The target is a CxxH/CxxC protein from Brevibacillus, or possibly one domain of it. Its site for the binder combines a helical stretch rich in acidic residues, an adjoining loop, and strands that expose hydrophobic side chains.

Target sequence: MAKTIVIQGKETPLHEEHPIRVSCMEHIETELDDYVNYHDVAPDTFSIDEVELGEIPATCMECNQPGKIVLLHVKGM

The binder is an antibody Fv, made of heavy chain (HC) and light chain (LC) variable domains.

Starting design: VH: QVQLVQSGAEVKKPGASVKVSCKAFGYNFTYYPIHWVRQAPGQGLEWVGWIFTNLGFTNYAQKFQGRVTMTRDTSISTAYMELSRLRSDDTAVYYCARIRRRSLGFAIWGQGTMVTVSS VL: DIQMTQSPSSVSASVGDRVTIACRASESISDKLNWYQQRPGKAPQLLIYAASNLQSGVPSRFSGSGSGTDFTLTINSLQPEDFATYYCQQSKSYPYTFGGGTKLEIK

A model of the two together, with the target as the first chain:
């Protein structure tokens, strides 16, 4: 089942290999570091205001605070 | 070669402002935040804050909140730190720094910018 | 804020000695501890990241250990070029904070 997300008004496919992450300002460097370490690619970053998350929680995946930054590797970017 | 190059020394009077620049070379400027760290003469290191260069978000140590402004110009790969309402205990060398790949250690440092605040 | 307490504040040692520098965090920082060397008039240089990993180009006589709150930098077989000030730094949470420094004098 292919899932998509809207980034800056453009429909963007989601890949299990490069999952979407959501971070607050407190944890963004940890999330950047972890993304490279676990997925072997530097993620692209977007303001949460530029992303329509749908069912994905808009909260930091390291804590319960509101998310600010969305991380994923967008192929072709 | 990855490098951070800072603007030259500044002498300021109390109450003035200073703006220090940090130009990045040899890597994609928007992939890494730029941190600012200062060191008063004969003293230790003190973290001032950082700017997330891609999106412009900032995080400042509480001590500097309200007096520091960090900005960047991605078209020339340059970060800036402006400190206002200067006082004599702001006299320090100000460094910009970048983390290494795959960890949060500061592997790349600018050469430092001496800011002297004298009455 | 997480306070970093570094000891000793200074140490005199001879070439060939083993020197140990301690750093203690006011709360657990897991392995998010970095060590820097600063020679007079120069910017700091990263020695150790994530408590125990040697930065590229750093001689193997340097090593780091510890986790949680108590960390150690060890210099085996001290060399004349090791005269410098050493700082620990936590990168667990903002504001990032440094130890007060350890000045190493070679005698």
């Amino acid at each position: 089942m292919a899932k998509t997300i809207v980034i800056q008004g453009k429909e963007t496919p989601l890949h299990e290999e490069h999952p979407i992450r959501v971070s607050c300002m407190e944890h963004i460097e940890t999330e950047l570091d972890d993304y490279v370490n676990y997925h072997d690619v530097a993620p692209d970053t977007f303001s949460i205001d530029e992303v329509e998350l749908g069912e994905i929680p808009a909260t930091c995946m390291e804590c319960n605070q509101p998310g600010k930054i969305v991380l994923l590797h967008v192929k072709g970017m | 070669q990855v490098q951070l190059v800072q603007s030259g020394a500044e002498v300021k009077k109390p109450g003035a402002s200073v703006k220090v620049s940090c130009k990045a070379f040899g890597y994609n400027f928007t992939y890494y935040p730029i941190h600012w760290v200062r060191q008063a003469p004969g003293q230790g290191l003190e973290w001032v804050g950082w700017i997330f260069t891609n999106l412009g978000f900032t995080n400042y140590a509480q001590k500097f909140q309200g007096r520091v402004t960090m900005t960047r110009d991605t078209s020339i790969s340059t970060a800036y730190m402006e400190l206002s309402r200067l006082r004599s205990d702001d006299t320090a060398v100000y460094y910009c720094a970048r983390i290494r790949r795959r960890s949060l250690g500061f592997a790349i440092w600018g050469q430092g910018t001496m800011v002297t605040v004298s009455s | 804020d997480i306070q970093m307490t570094q000891s000793p504040s200074s140490v005199s040692a001879s070439v060939g000695d083993r020197v140990t520098i301690a750093c203690r965090a006011s709360e657990s920082i897991s392995d998010k501890l970095n060590w820097y060397q600063q020679r007079p008039g120069k910017a700091p240089q990263l020695l150790i990241y994530a408590a125990s990993n040697l930065q590229s180009g750093v001689p193997s006589r340097f090593s780091g250990s510890g986790s949680g709150t108590d960390f150690t930098l060890t210099i085996n077989s001290l060399q004349p070029e090791d005269f410098a000030t050493y700082y620990c730094q936590q990168s667990k949470s903002y504001p990032y904070t440094f130890g007060g420094g350890t000045k190493l004098e070679i005698k």

Numbering is sequential along each chain, and residues without an HC or LC label belong to the target. All structures and outcomes here are computed predictions, not measurements, and real binding may differ.

At the start, HC CDR2 lies against M25, I28 and the strands, while HC CDR3 reaches along the helix toward D40. HC H35, LC Y94 and LC Y96 form hydrogen bonds with E29.

Round 1 introduces HC Y31H/G105A, in CDR1 and CDR3, where neither original residue holds a steady contact with the target. This variant should bind more avidly than the starting design. HC H31 now rests against A42 in the loop and HC F52 gains contact with L32, while HC A105 makes no lasting contact. The smaller ring may fit the loop better, but the two effects cannot be separated. Both mutations are carried forward.

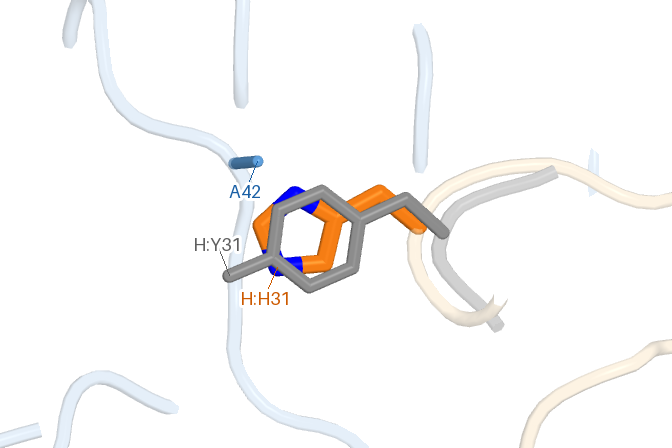
HC Y31H is shown beside A42, with the old side chain in gray, the new one in orange and the target in blue. Only one of the repeated predictions is pictured each time, with dashes for its possible hydrogen bonds; the text goes by what most predictions agree on, which may be fewer bonds.

Round 2 tests HC W50Y in CDR2, where the tryptophan lies against M25 and I28. The predicted interaction loses strength against the best design so far. The variant cannot be placed reliably on the target, so its contacts are unknown. Tyrosine probably covers this hydrophobic patch less well than the broad indole, and tryptophan stays.

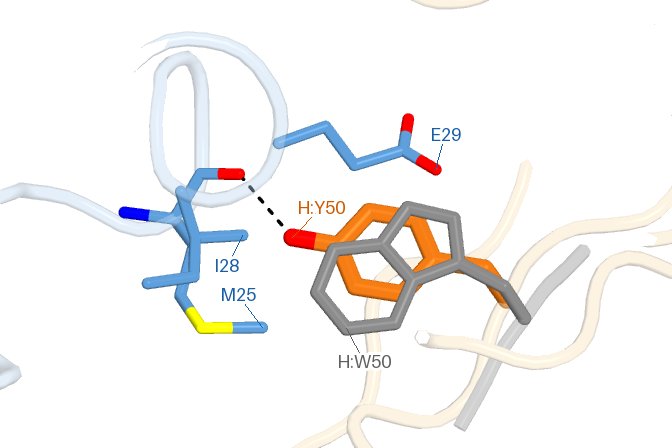
HC W50Y is shown with M25, I28 and E29.

Round 3 makes HC I99Y in CDR3, where isoleucine only grazes E29. Swapping in tyrosine is expected to give a stronger binder. The ring packs against E29 and HC F57 picks up S47, although HC R102 loses a hydrogen bond to N37. The longer side chain plausibly fills space beside the helix. The mutation is kept.

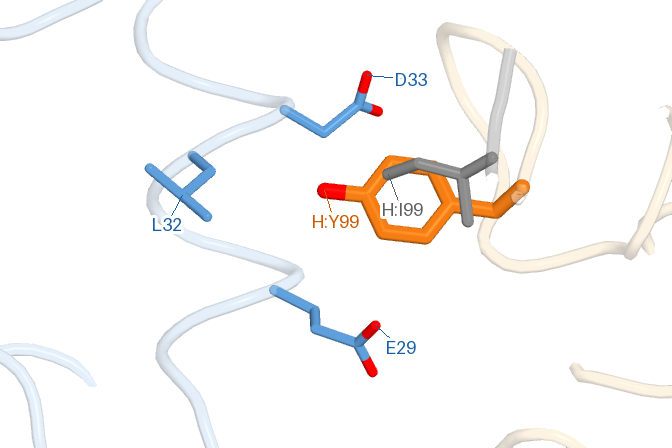
HC I99Y is shown with E29, L32 and D33.

Round 4 combines HC L55W/S103A. The CDR2 leucine sits against T45, F46 and I69, and the CDR3 serine brushes D33. In the prediction, the pair seems to hurt binding badly. No dependable arrangement of the complex emerges. Tryptophan may be too bulky for the strand surface, though the alanine could contribute, and both are dropped.

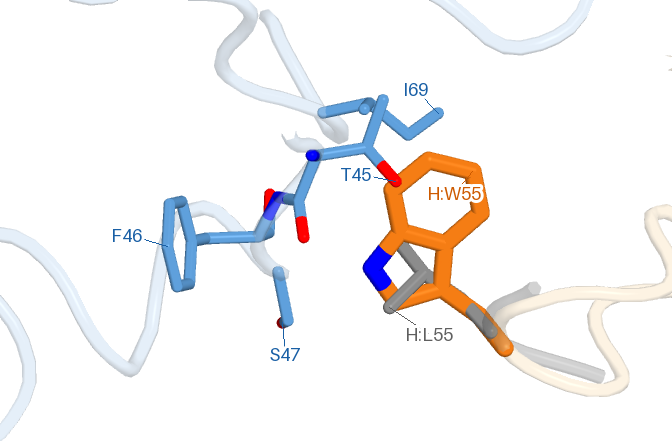
HC L55W, laid onto the earlier design's pose, is shown with T45, F46, S47 and I69.

Round 5 tries HC R101K, replacing a CDR3 arginine that hydrogen bonds to N37. Computed binding is on par with that of the best design so far. The lysine leans on V36, while HC R102 takes over the bond to N37 and forms a salt bridge with D40. HC N54 gains a bond to the T45 backbone, and HC F57 leaves S47. These exchanges appear to cancel, and arginine remains.

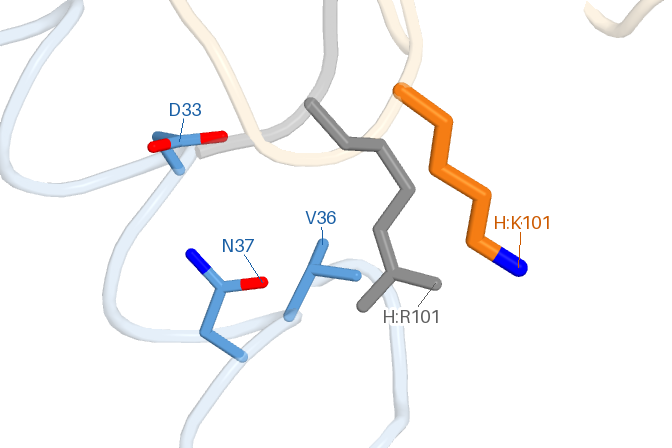
HC R101K is shown with D33, V36 and N37.

Round 6 makes HC L104K in CDR3, where leucine lies against E29. This variant is predicted to bind far less avidly than the best design so far. Its position on the target is uncertain. Lysine can pair with acids, but burying its charge is costly, and this spot probably needs nonpolar packing. Leucine stays.

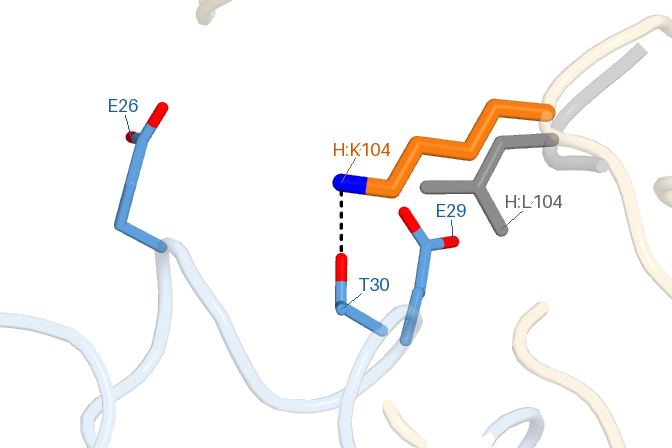
HC L104K is shown with E26, E29 and T30.

Round 7 tests HC N54T in CDR2, where asparagine hydrogen bonds to T45. The modelled interaction loses strength. Threonine scarcely reaches T45, HC F57 loses S47, and LC Y94 loses its backbone hydrogen bond to E26. The shorter, branched side chain likely cannot place its polar group where the amide sits, so asparagine is retained.

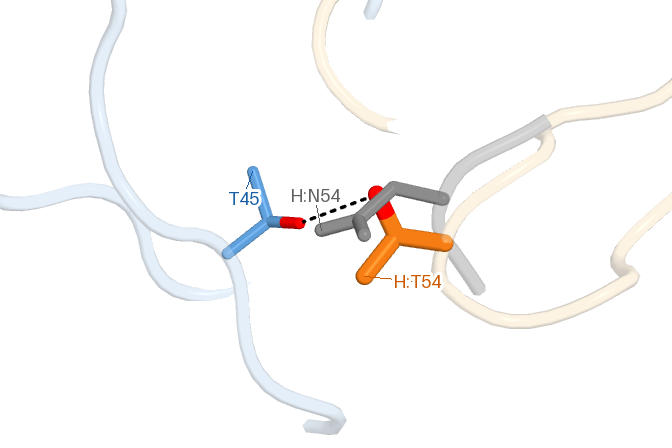
HC N54T is shown with T45.

Round 8 combines HC W50R/R102Y. The tryptophan covers M25, I28 and E29, while the CDR3 arginine touches N37 and makes a backbone hydrogen bond to D33. The swap is expected to leave a much weaker binder. No trustworthy pose is found. Placing a charge on the hydrophobic patch and removing one near the acids could each do harm, and neither mutation is kept.

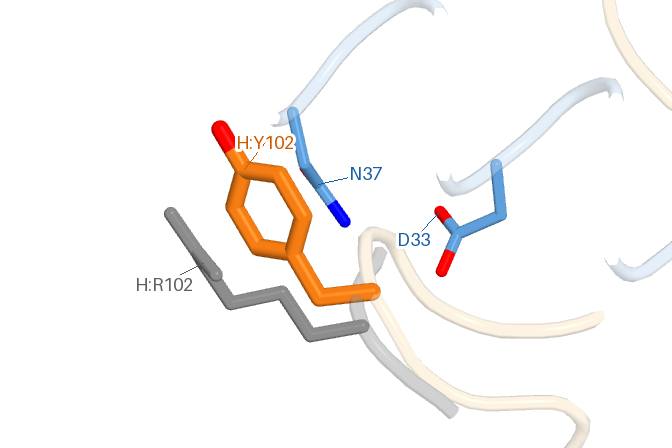
HC R102Y, laid onto the earlier design's pose, is shown with D33 and N37.

Round 9 makes HC P33I in CDR1, where proline contacts E29 and L32. The mutation seems to help predicted binding. Isoleucine touches the same residues, and HC F52 loses I69, so the contacts alone do not explain the gain. A closer nonpolar fit or a less constrained backbone may be responsible. Isoleucine is carried forward.

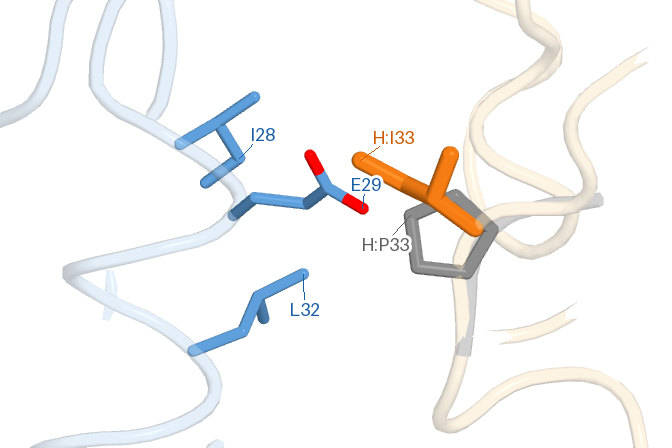
HC P33I is shown with I28, E29 and L32.

Round 10 tries LC S93D in CDR3, where serine lightly touches E26. Computed binding is far weaker than that of the best design so far. The aspartate finds no stable partner, LC Y94 loses its backbone bond to E26, and HC R101 leaves V36. Repulsion from the acidic helix is a likely cause, and serine stays.

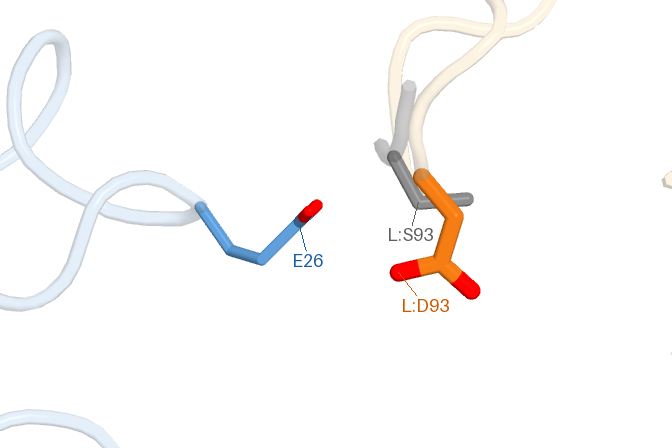
LC S93D is shown with E26.

Round 11 tests HC L55F, at the leucine lying against T45, F46 and I69. By prediction, this variant should bind much less avidly. Phenylalanine keeps T45 and F46 but meets S47 in place of I69. Together with round 4, this suggests that the strand surface suits leucine's shape better than an aromatic ring. The mutation is discarded.

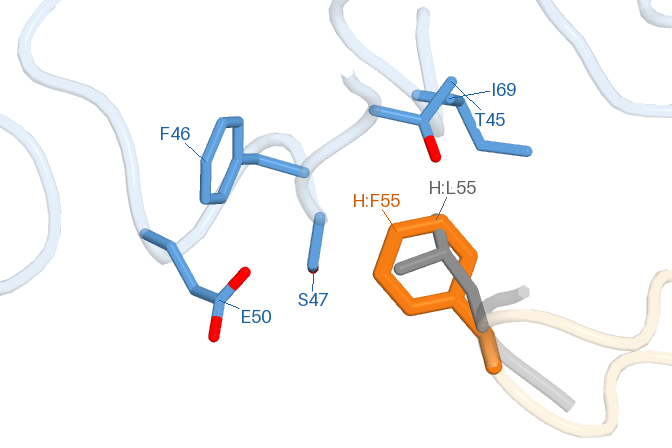
HC L55F is shown with T45, F46, S47, E50 and I69.

Round 12 makes HC F52W in CDR2, where phenylalanine contacts L32 and T45. The predicted interaction loses a great deal of strength. The complex has no well-defined arrangement, perhaps because the larger ring does not fit between helix and strand. Phenylalanine remains.

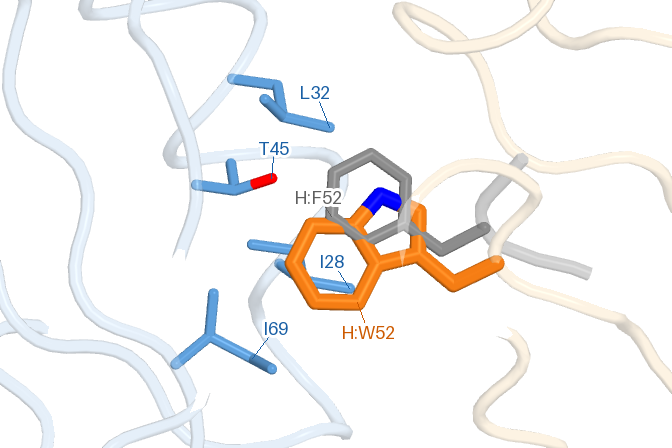
HC F52W is shown with I28, L32, T45 and I69.

Round 13 combines HC I33R/R101G. The isoleucine touches E29 and L32, and the arginine rests on V36. These substitutions are expected to leave a far weaker binder. No reliable contacts can be read. Arginine may crowd the space at HC position 33, and glycine may loosen CDR3, but their shares are unknown. Both are dropped.

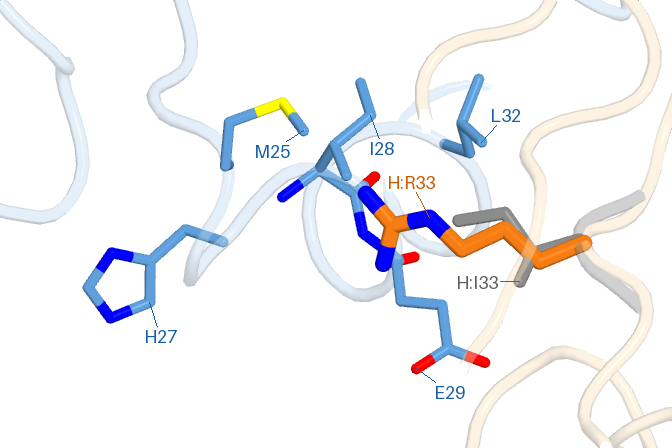
HC I33R, laid onto the earlier design's pose, is shown with M25, H27, I28, E29 and L32.

Round 14 tries LC S91N, at a CDR3 serine with no persistent target contact. The mutation seems not to matter for predicted binding. Asparagine does not engage the target either, which probably explains the tolerance, although HC H35 loses its packing against E29. The best design so far keeps serine.

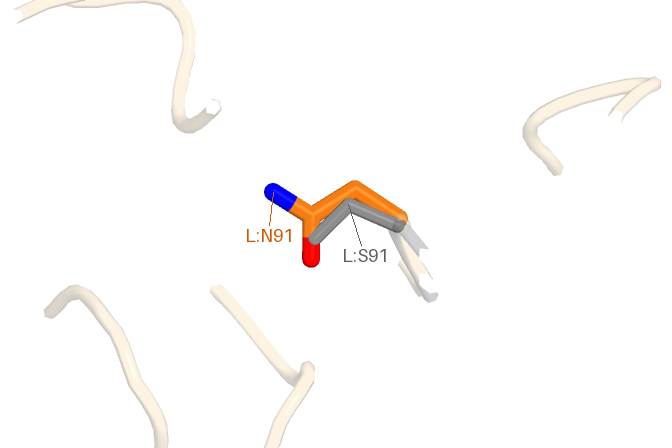
LC S91N is shown with no target residue near enough to draw.

Round 15 combines HC R101T/L104N, whose original side chains contact V36 and E29, respectively. Modelled binding is far weaker than that of the best design so far. Threonine only skims D33, asparagine holds no steady contact, and HC H35 no longer packs against E29. As in round 6, losing the leucine may be costly, though the lost positive charge could also count. Neither mutation is retained.

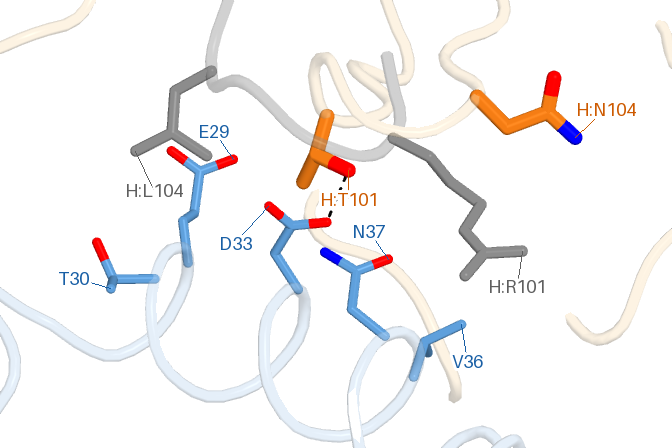
HC R101T/L104N is shown with E29, T30, D33, V36 and N37.

Round 16 tests HC I33N, at the isoleucine against E29 and L32. This variant is predicted to bind far less avidly. Asparagine touches E29 and hydrogen bonds to it but gives up L32, while HC F52 regains I69. The new bond apparently does not repay the cost of burying a polar amide in place of a hydrocarbon. Isoleucine stays.

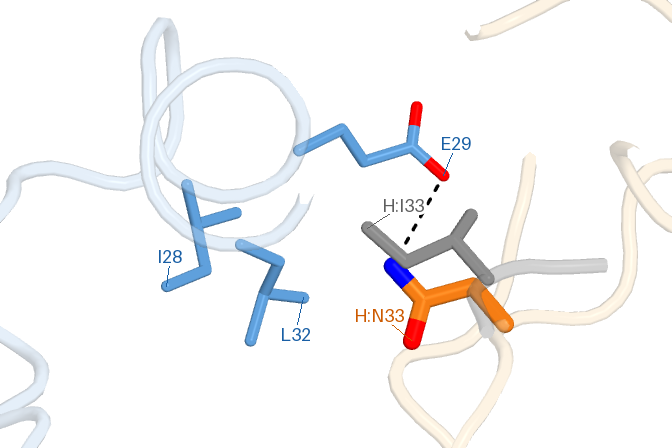
HC I33N is shown with I28, E29 and L32.

Round 17 makes HC S103H/LC Y96R, one in each CDR3. The serine barely reaches D33, and the tyrosine hydrogen bonds to E29. The computed interaction gains strength over the best design so far. HC H103 makes a backbone hydrogen bond to D33, and LC R96 forms a salt bridge with E29. HC Y99 adds a hydrogen bond to E29, and HC R102 gains V36 and a salt bridge with D40. In exchange, HC I33 and HC F52 release L32, and HC H35 loses packing against E29. Better pairing with the target's acids probably outweighs these losses, though neither mutation can take sole credit. Both are kept.

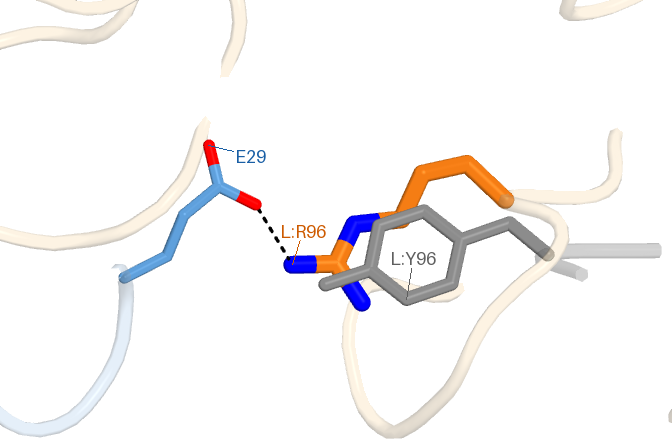
LC Y96R is shown with E29.

Round 18 makes HC Y99I/LC S91N. The tyrosine packs against E29 and hydrogen bonds to it, while the serine has no steady partner on the target. The swap is expected to leave an equally good binder. Isoleucine still packs against E29, without the hydrogen bond. HC F52 regains L32, and HC R102 and LC Y94 trade packing contacts for backbone bonds to D33 and E26. The advantage of tyrosine in round 3 may therefore depend on its neighbours, which have since changed. The pair is not adopted.

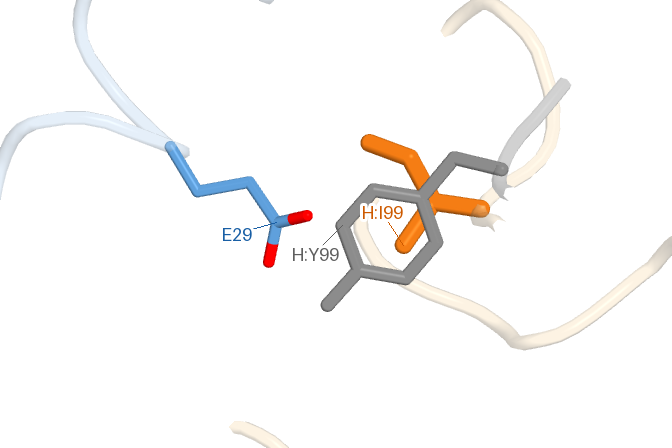
HC Y99I is shown with E29.

The best design overall comes from round 17 and carries HC Y31H/P33I/I99Y/S103H/G105A with LC Y96R. It is predicted to bind far better than the starting design, and its interface is modelled with confidence.

Final design: VH: QVQLVQSGAEVKKPGASVKVSCKAFGYNFTHYIIHWVRQAPGQGLEWVGWIFTNLGFTNYAQKFQGRVTMTRDTSISTAYMELSRLRSDDTAVYYCARYRRRHLAFAIWGQGTMVTVSS VL: DIQMTQSPSSVSASVGDRVTIACRASESISDKLNWYQQRPGKAPQLLIYAASNLQSGVPSRFSGSGSGTDFTLTINSLQPEDFATYYCQQSKSYPRTFGGGTKLEIK

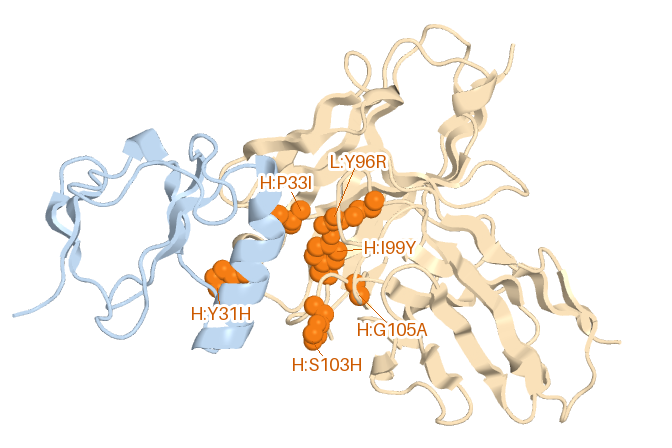
The final complex is shown with the target in pale blue, the binder in pale orange and the side chains that differ from the start as orange spheres.

For this target, the predictions favor a binder that surrounds E29 with both polar partners and nonpolar packing. HC H35, HC Y99 and LC Y94 supply hydrogen bonds, and LC R96 supplies a salt bridge, while HC I33 and HC L104 are best kept aliphatic. Toward the target's loop, the favored design sets HC R101 and HC R102 against V36 and D40, with lysine tolerated at HC position 101. HC H103 meets D33 and HC H31 meets A42, although each is tested only alongside another mutation.

On the hydrophobic side of the site, the predictions favor HC CDR2 as it starts: HC W50 over M25 and I28, HC F52 and HC F57 between helix and strands, HC L55 on the strands, and the HC N54 amide bonded to T45. They disfavor larger rings at HC positions 52 and 55, a smaller ring at HC position 50, an acid facing E26, and polar or charged side chains at HC positions 33 and 104, even where these could bond to E29.